# A nanobody against a head decoration protein

The target was a head decoration protein from Pseudomonadota.

Target sequence: MTVNSVGQNAWVPGVQHDTFIPDQLLSGPLQVVSDTVTILTGSAATYKRGTVLGVITASGKYTLSVATATDGSQVPQAILADDVNATVADTLAGVYLMAEINQNRITFDPSWTLVTLKPALRPFGIFLRDSVQAPAS

Starting nanobody: EVQLVESGGGLVQPGRSLTLSCAASGFTVSSDFMGWYRQAPGKQRELVAAIPLGRPIYADSVKGRFTISRDNAKNSIYLQMNSLRPEDTALYYCARILYDDDDISFVWGQGTQVTVSS

The predicted pose of the binder on its target:
Amino acid sequence: MTVNSVGQNAWVPGVQHDTFIPDQLLSGPLQVVSDTVTILTGSAATYKRGTVLGVITASGKYTLSVATATDGSQVPQAILADDVNATVADTLAGVYLMAEINQNRITFDPSWTLVTLKPALRPFGIFLRDSVQAPAS
Amino acid sequence: EVQLVESGGGLVQPGRSLTLSCAASGFTVSSDFMGWYRQAPGKQRELVAAIPLGRPIYADSVKGRFTISRDNAKNSIYLQMNSLRPEDTALYYCARILYDDDDISFVWGQGTQVTVSS
Repeated sequence: MTVNSVGQNAWVPGVQHDTFIPDQLLSGPLQVVSDTVTILTGSAATYKRGTVLGVITASGKYTLSVATATDGSQVPQAILADDVNATVADTLAGVYLMAEINQNRITFDPSWTLVTLKPALRPFGIFLRDSVQAPAS
Repeated sequence: EVQLVESGGGLVQPGRSLTLSCAASGFTVSSDFMGWYRQAPGKQRELVAAIPLGRPIYADSVKGRFTISRDNAKNSIYLQMNSLRPEDTALYYCARILYDDDDISFVWGQGTQVTVSS
């Protein structure tokens, strides 16, 4: 079982670039559940961490969730955990299956809005929330 | 009023099996996100398995050994625990997970003890 953590060495002591802010995709105290899945290859299959994915029913492979699809991927079920490039071949990637997700850090097809996506993901254990930004200093 | 009642815990030898049951009242299990959590002495409560609308979700430590299921006619969820290990020893809780606005809340049962020991 994976639990989101900010790496202990995310900051480099004594070096100041811009403000170095840890990744904010995961939000809140809910225990995170992840798995490794197959991302379907495609010429546009370059996805960032935080992309909303659905599952093609016939193959069990994951792809960008498009609300108007008819192959099963119109049902959003997972959030991509790491950047992936599947433009050459089907590619294994980590996904979150249960997590609280910062809704300001996700990427999704324009067929979705946050209003429609939030209730669509909730039954699958993906809970979008409007997380607090890094504190002002 | 929402209530969850766990049963089926006990003392078993390593390698054996046990089935936990959770009877729900005040809501329909088929419509909600539910799961099993466990808490070993001195540790925080951790997810064991969950049964959302899609496929069941399992902690890595129990994949392939535990199976969560739902019986809508009895308004219950179950946890089949096979190949039990001493590290599975814990108080096991049934939970209903609610998301309301931007908050998560849990409805817990009282728990059922599972002890795996020679």

All structures and effects on binding described here were computed, and none has been tested by experiment.

## The CDR2 and CDR3 loops

The first candidate combined the binder replacements Leu53Gly and Phe106Tyr, and was modelled as about as likely to bind as the starting design, which remained the reference. In CDR2, glycine kept a backbone hydrogen bond to target Pro123 but gave up leucine's packing against target Pro123 and Phe124. In CDR3, either ring at 106 only grazed target Leu30.

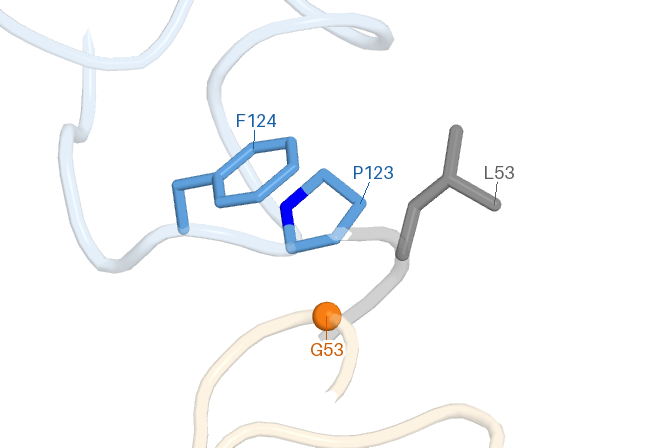
Leu53Gly beside target Pro123 and Phe124, with the old side chain gray, the new one orange and the target's residues blue. These views use one predicted model apiece and draw its polar contacts as dashes; only those that persist from model to model count as bonds in the text.

Leu53Ile left the predicted likelihood of binding essentially unchanged and was not kept. Isoleucine preserved the backbone bond and the packing at target Pro123 but no longer rested on target Phe124, suggesting that this contact was dispensable.

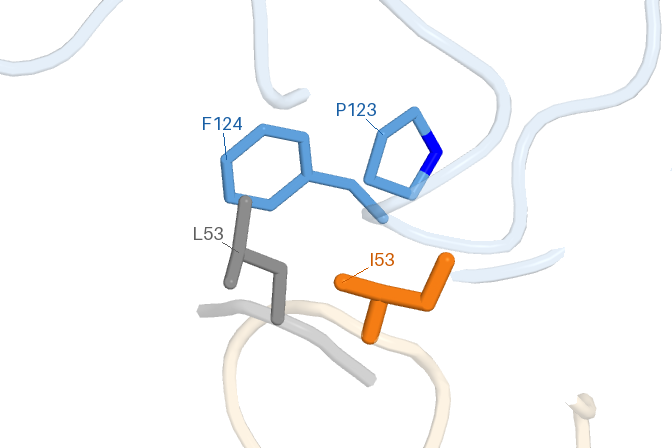
Leu53Ile beside target Pro123 and Phe124.

Ala59Leu with Asp102Gln made binding neither more nor less likely in the model, so the reference stood. Binder position 59, in CDR2, had no lasting contact in either form. In CDR3, the neutral glutamine exchanged a salt bridge with target Lys118 for hydrogen bonds to target Arg129 and the backbone of target Asp130, perhaps an even trade.

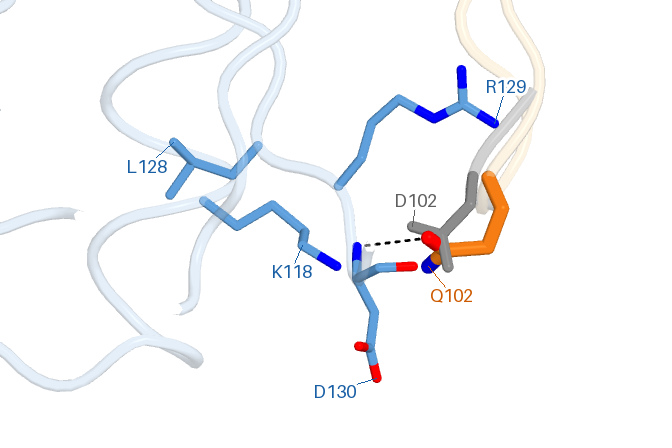
Asp102Gln with target Lys118, Leu128, Arg129 and Asp130.

Phe106Tyr alone was computed to be about as likely to bind as the reference and was set aside. The added hydroxyl found no partner, and the ring still just brushed target Leu30. The nanobody shifted, and its Arg55 lost a salt bridge to target Asp35 at no apparent net cost.

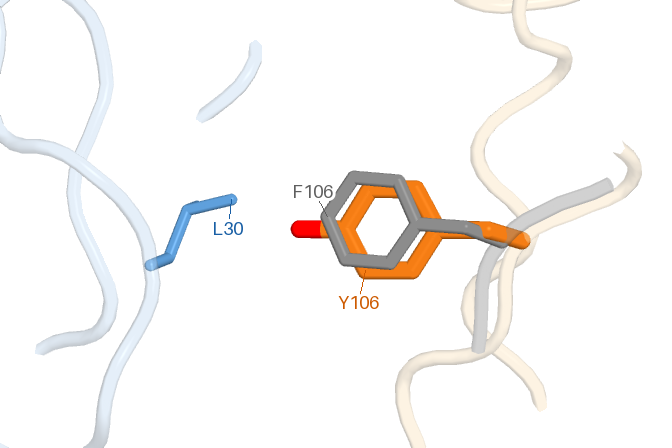
Phe106Tyr near target Leu30.

Leu53Gly alone was more likely to bind, by the model, and became the reference. Glycine itself scarcely reached target Pro123, but binder Pro52 now lay against that residue, and binder Arg55 left target Asp35 to hydrogen-bond with the backbone of target Gln77. Removing the side chain may have let CDR2 settle differently, although the contacts did not explain why the benefit was absent alongside Phe106Tyr.

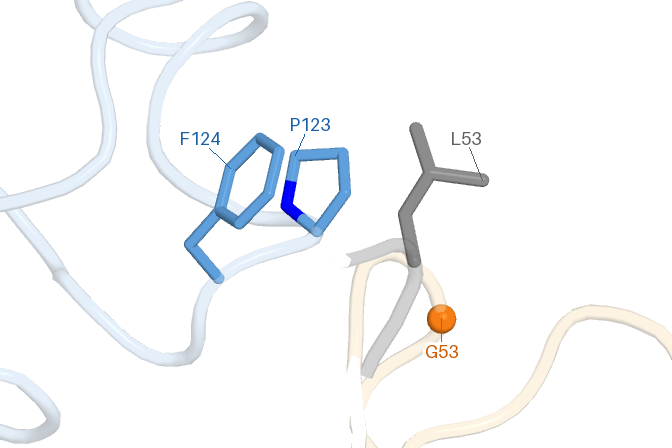
Leu53Gly beside target Pro123 and Phe124.

Ala50Ile made predicted binding far less likely. The CDR2 alanine had sat just within reach of target Met98, and with isoleucine the nanobody could not be placed reliably. A branched side chain may have been too bulky for that space.

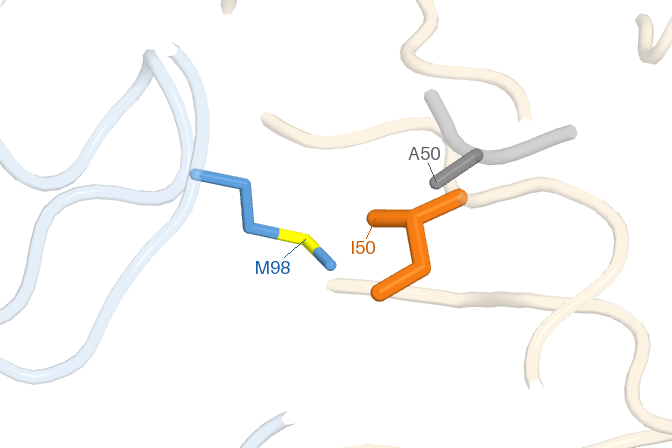
Ala50Ile near target Met98.

A candidate carrying Gly54Asn, Tyr58Ile, Asp103Gly and Ile104Asp was less likely to bind in the model. Binder position 54 lost its backbone bond to target Pro123, while positions 58 and 103 lost faint contacts with target Val33 and Arg129, respectively. Binder Asp104 formed a salt bridge with target Arg129 in place of isoleucine's packing against target Glu100 and Phe127. The nanobody also moved, and no single replacement could be blamed.

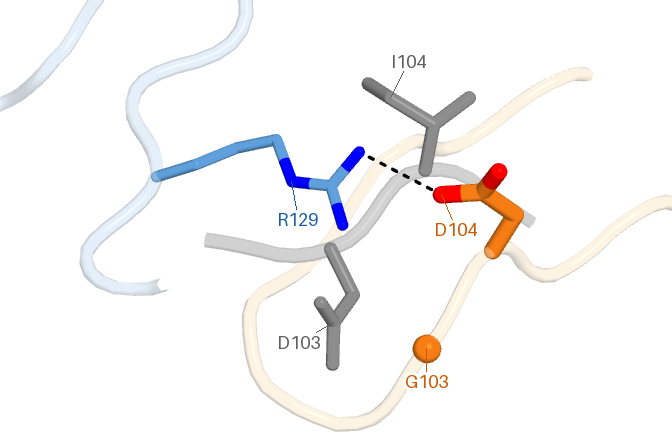
Ile104Asp and Asp103Gly near target Arg129, with the old binder laid onto the new pose.

With Arg55Pro, the model found binding far less likely. Binder Arg55 had hydrogen-bonded to the target backbone at Gln77, Leu97 and Phe124 and had leaned on that phenylalanine. Proline cannot donate such bonds and also constrains the loop, either of which could explain why no dependable complex emerged.

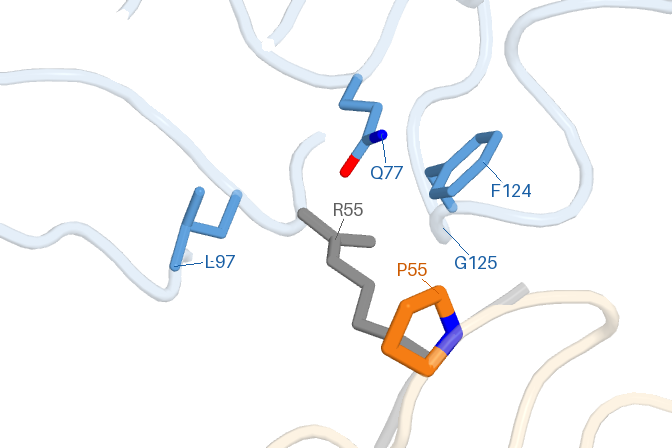
Arg55Pro laid onto the earlier design's pose, with target Gln77, Leu97, Phe124 and Gly125.

## The surface around target Phe127

Ile97Leu, in the binder's CDR3, raised the predicted likelihood of binding and joined Gly53 in the reference. Isoleucine had made no persistent contact, whereas leucine packed against target Phe127, although binder Pro52 came away from target Pro123. The two side chains are the same size, so moving the branch farther from the backbone probably gave a better fit to the aromatic ring.

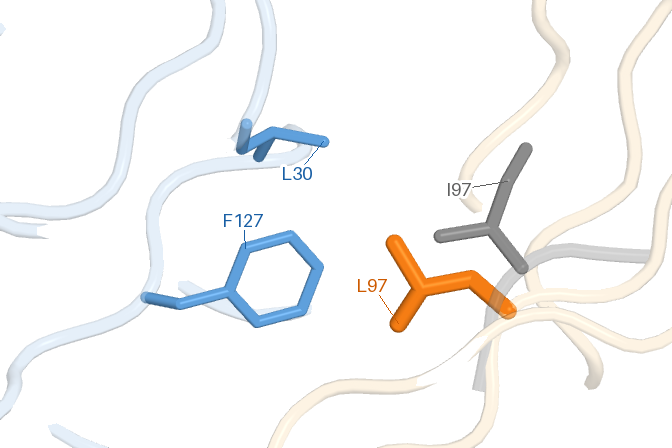
Binder Ile97Leu with target Leu30 and Phe127.

Phe33Tyr with Ile104Leu was predicted to be less likely to bind. In CDR1, tyrosine stayed against target Met98 but lost target Phe127, while binder Leu104 kept isoleucine's contacts with target Glu100 and Phe127 and added target Leu30. A hydroxyl may have suited this nonpolar patch poorly, but its effect was not isolated.

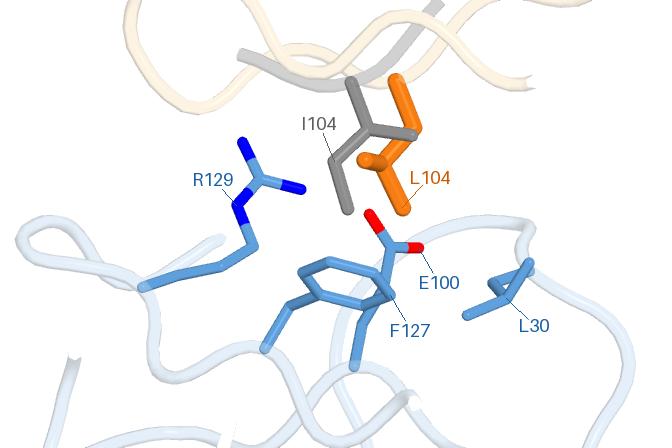
Ile104Leu with target Leu30, Glu100, Phe127 and Arg129.

Pro56Gly lowered the modelled likelihood of binding. Neither residue made lasting contact with the target, so the effect was presumably indirect. Nearby in CDR2, Pro52 lost its packing against target Gly125, and Gly53 lost the backbone bond to target Pro123 that it made in this reference. Binder Phe33 also moved from target Phe127 to target Phe124.

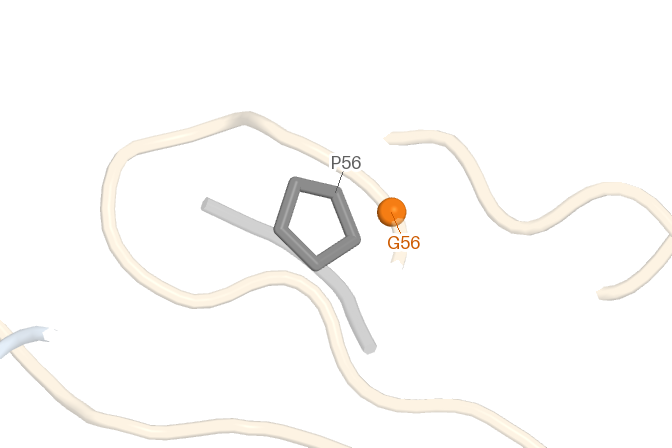
Pro56Gly, with no target residue close enough to be drawn.

Asp101Asn together with Phe106Trp was far less likely to bind, by the model. In the reference, binder Asp101 had no stable partner and binder Phe106 rested on target Leu30. The larger tryptophan or the lost charge could have disturbed CDR3, but the predicted complex was too uncertain to show how.

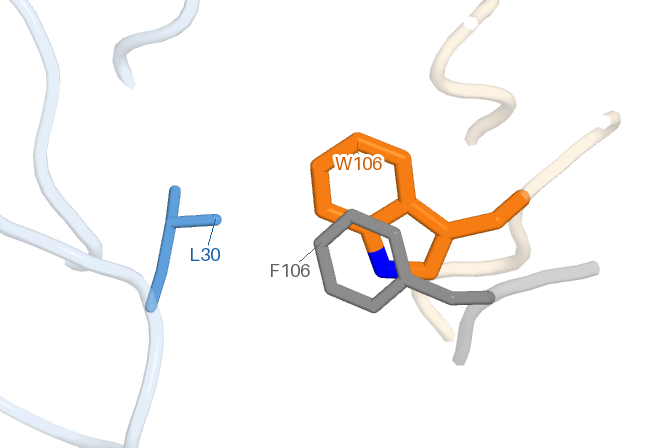
Phe106Trp near target Leu30.

The combination of Phe33Tyr, Ile57Leu, Asp103Glu and Phe106Leu was computed as less likely to bind. Binder Tyr33 again lacked the contact with target Phe127, Leu106 fell away from target Leu30, and Glu103 stayed at the fringe of target Arg129. Binder Leu57 extended its packing from target Val33 to target Leu97 and Met98, but the added nonpolar contact did not carry the group.

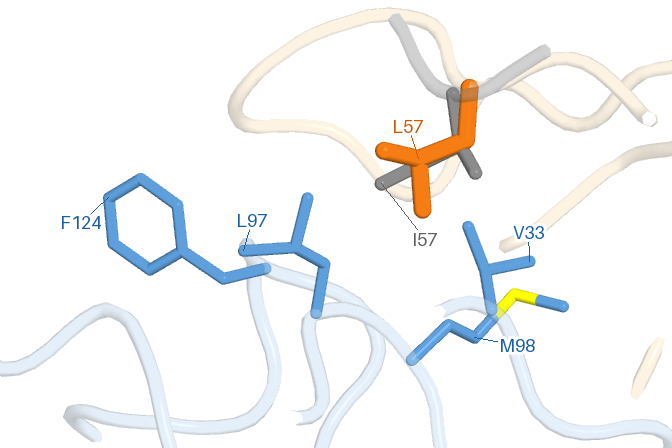
Ile57Leu with target Val33, Leu97, Met98 and Phe124.

Phe33Ile, Pro56Gly, Ser105Gly and Phe106Tyr together made binding more likely in the model, and all entered the reference. Binder Ile33 kept target Phe127 while releasing target Met98, the new glycines made no lasting contact, and Tyr106 only skimmed target Leu30. Binder Tyr99 traded packing against target Arg122 for packing and a hydrogen bond with target Glu100, and framework Lys63 bonded to the backbone of target Ser34. No one replacement could be credited, but Pro56Gly, unfavorable alone, was evidently tolerated in this company.

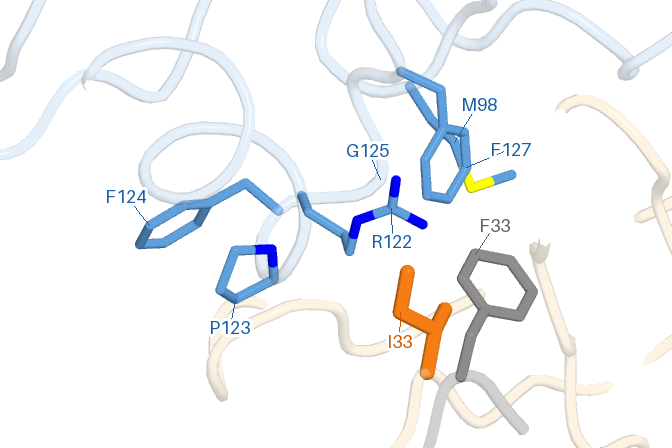
Phe33Ile with target Met98, Arg122, Pro123, Phe124, Gly125 and Phe127.

Ile33Val left the nanobody far less likely to bind, according to the model. Shorter by one carbon, valine lay against target Pro123 instead of Phe127. Binder Leu97 also lost target Phe127, and binder Tyr99 lost its hydrogen bond to target Glu100. New contacts, including binder Ile104 against target Phe127, did not compensate, suggesting that the reach of residue 33 helped hold the surrounding interface in place.

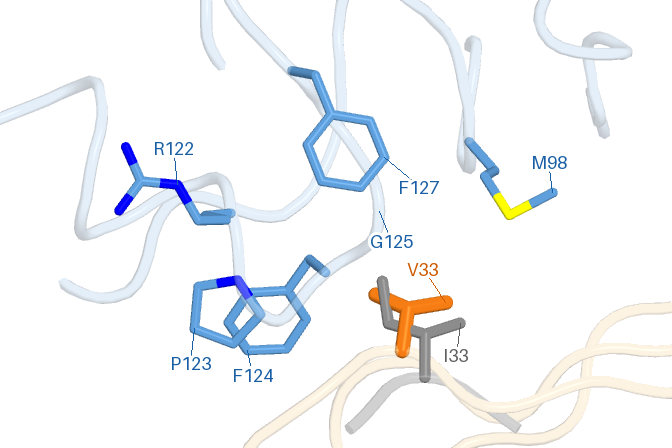
Binder Ile33Val with target Met98, Arg122, Pro123, Phe124, Gly125 and Phe127.

## The surfaces near target Leu30 and Gln77

Asp32Glu with Ile104Leu was predicted to be more likely to bind and became the reference. Neither acid at CDR1 position 32 held a contact with the target. Binder Leu104 stayed against target Pro29 and Leu30, suitable nonpolar partners, but lost isoleucine's packing against target Glu100. These contacts did not account for the gain.

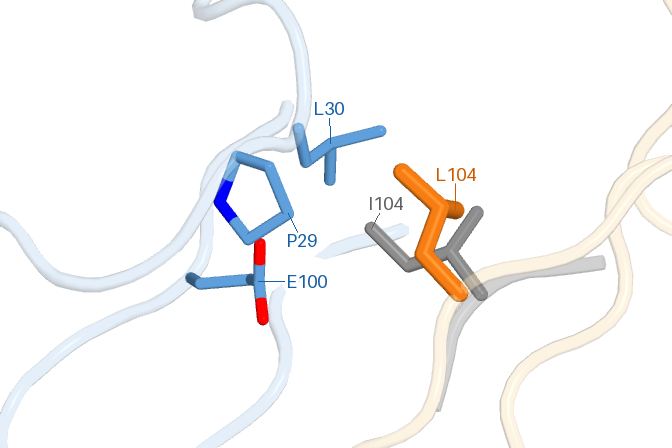
Ile104Leu with target Pro29, Leu30 and Glu100.

Arg55His made modelled binding less likely and was not kept. Binder Arg55 had hydrogen-bonded to the side chain of target Gln77 and the backbone of target Gln77 and Leu97, while lying against that leucine. Histidine kept none of this, probably because it lacks arginine's reach and spread of hydrogen-bond donors.

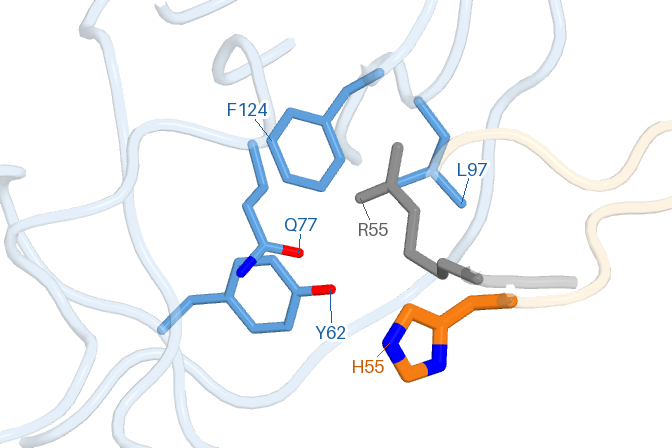
Arg55His with target Tyr62, Gln77, Leu97 and Phe124.

## The interface as a whole

The best design carried Asp32Glu, Phe33Ile, Leu53Gly, Pro56Gly, Ile97Leu, Ile104Leu, Ser105Gly and Phe106Tyr. By the model, it was far more likely to bind than the starting nanobody, and its interface was predicted with confidence.

Final nanobody: EVQLVESGGGLVQPGRSLTLSCAASGFTVSSEIMGWYRQAPGKQRELVAAIPGGRGIYADSVKGRFTISRDNAKNSIYLQMNSLRPEDTALYYCARLLYDDDDLGYVWGQGTQVTVSS

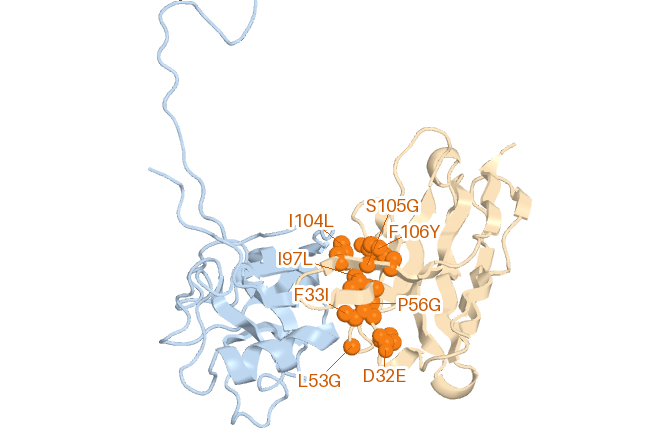
The whole final complex, with the target pale blue, the binder pale orange and the side chains that differ from the start as orange spheres.

The predictions favored well-fitted nonpolar side chains against target Phe127, supplied by binder Ile33 and Leu97 and joined by the ring of Tyr99, which also hydrogen-bonded to target Glu100. In CDR2 they favored glycine at 53, with its backbone bonded to target Pro123, and arginine at 55, reaching the target backbone at Gln77 and Leu97. Further packing came from binder Ile57 against target Val33, Leu97 and Met98, and binder Leu104 against target Pro29 and Leu30. Salt bridges joined binder Lys63 to target Asp35 and binder Asp100 to target Arg122, though neither binder position was varied.

In the binder, the predictions argued against shortening residue 33 to valine, enlarging Ala50 to isoleucine, replacing Arg55 with proline or histidine, and introducing Gly56 on its own. Tyrosine at 33 and tryptophan at 106 appeared only in unfavorable combinations, so the case against them was less direct.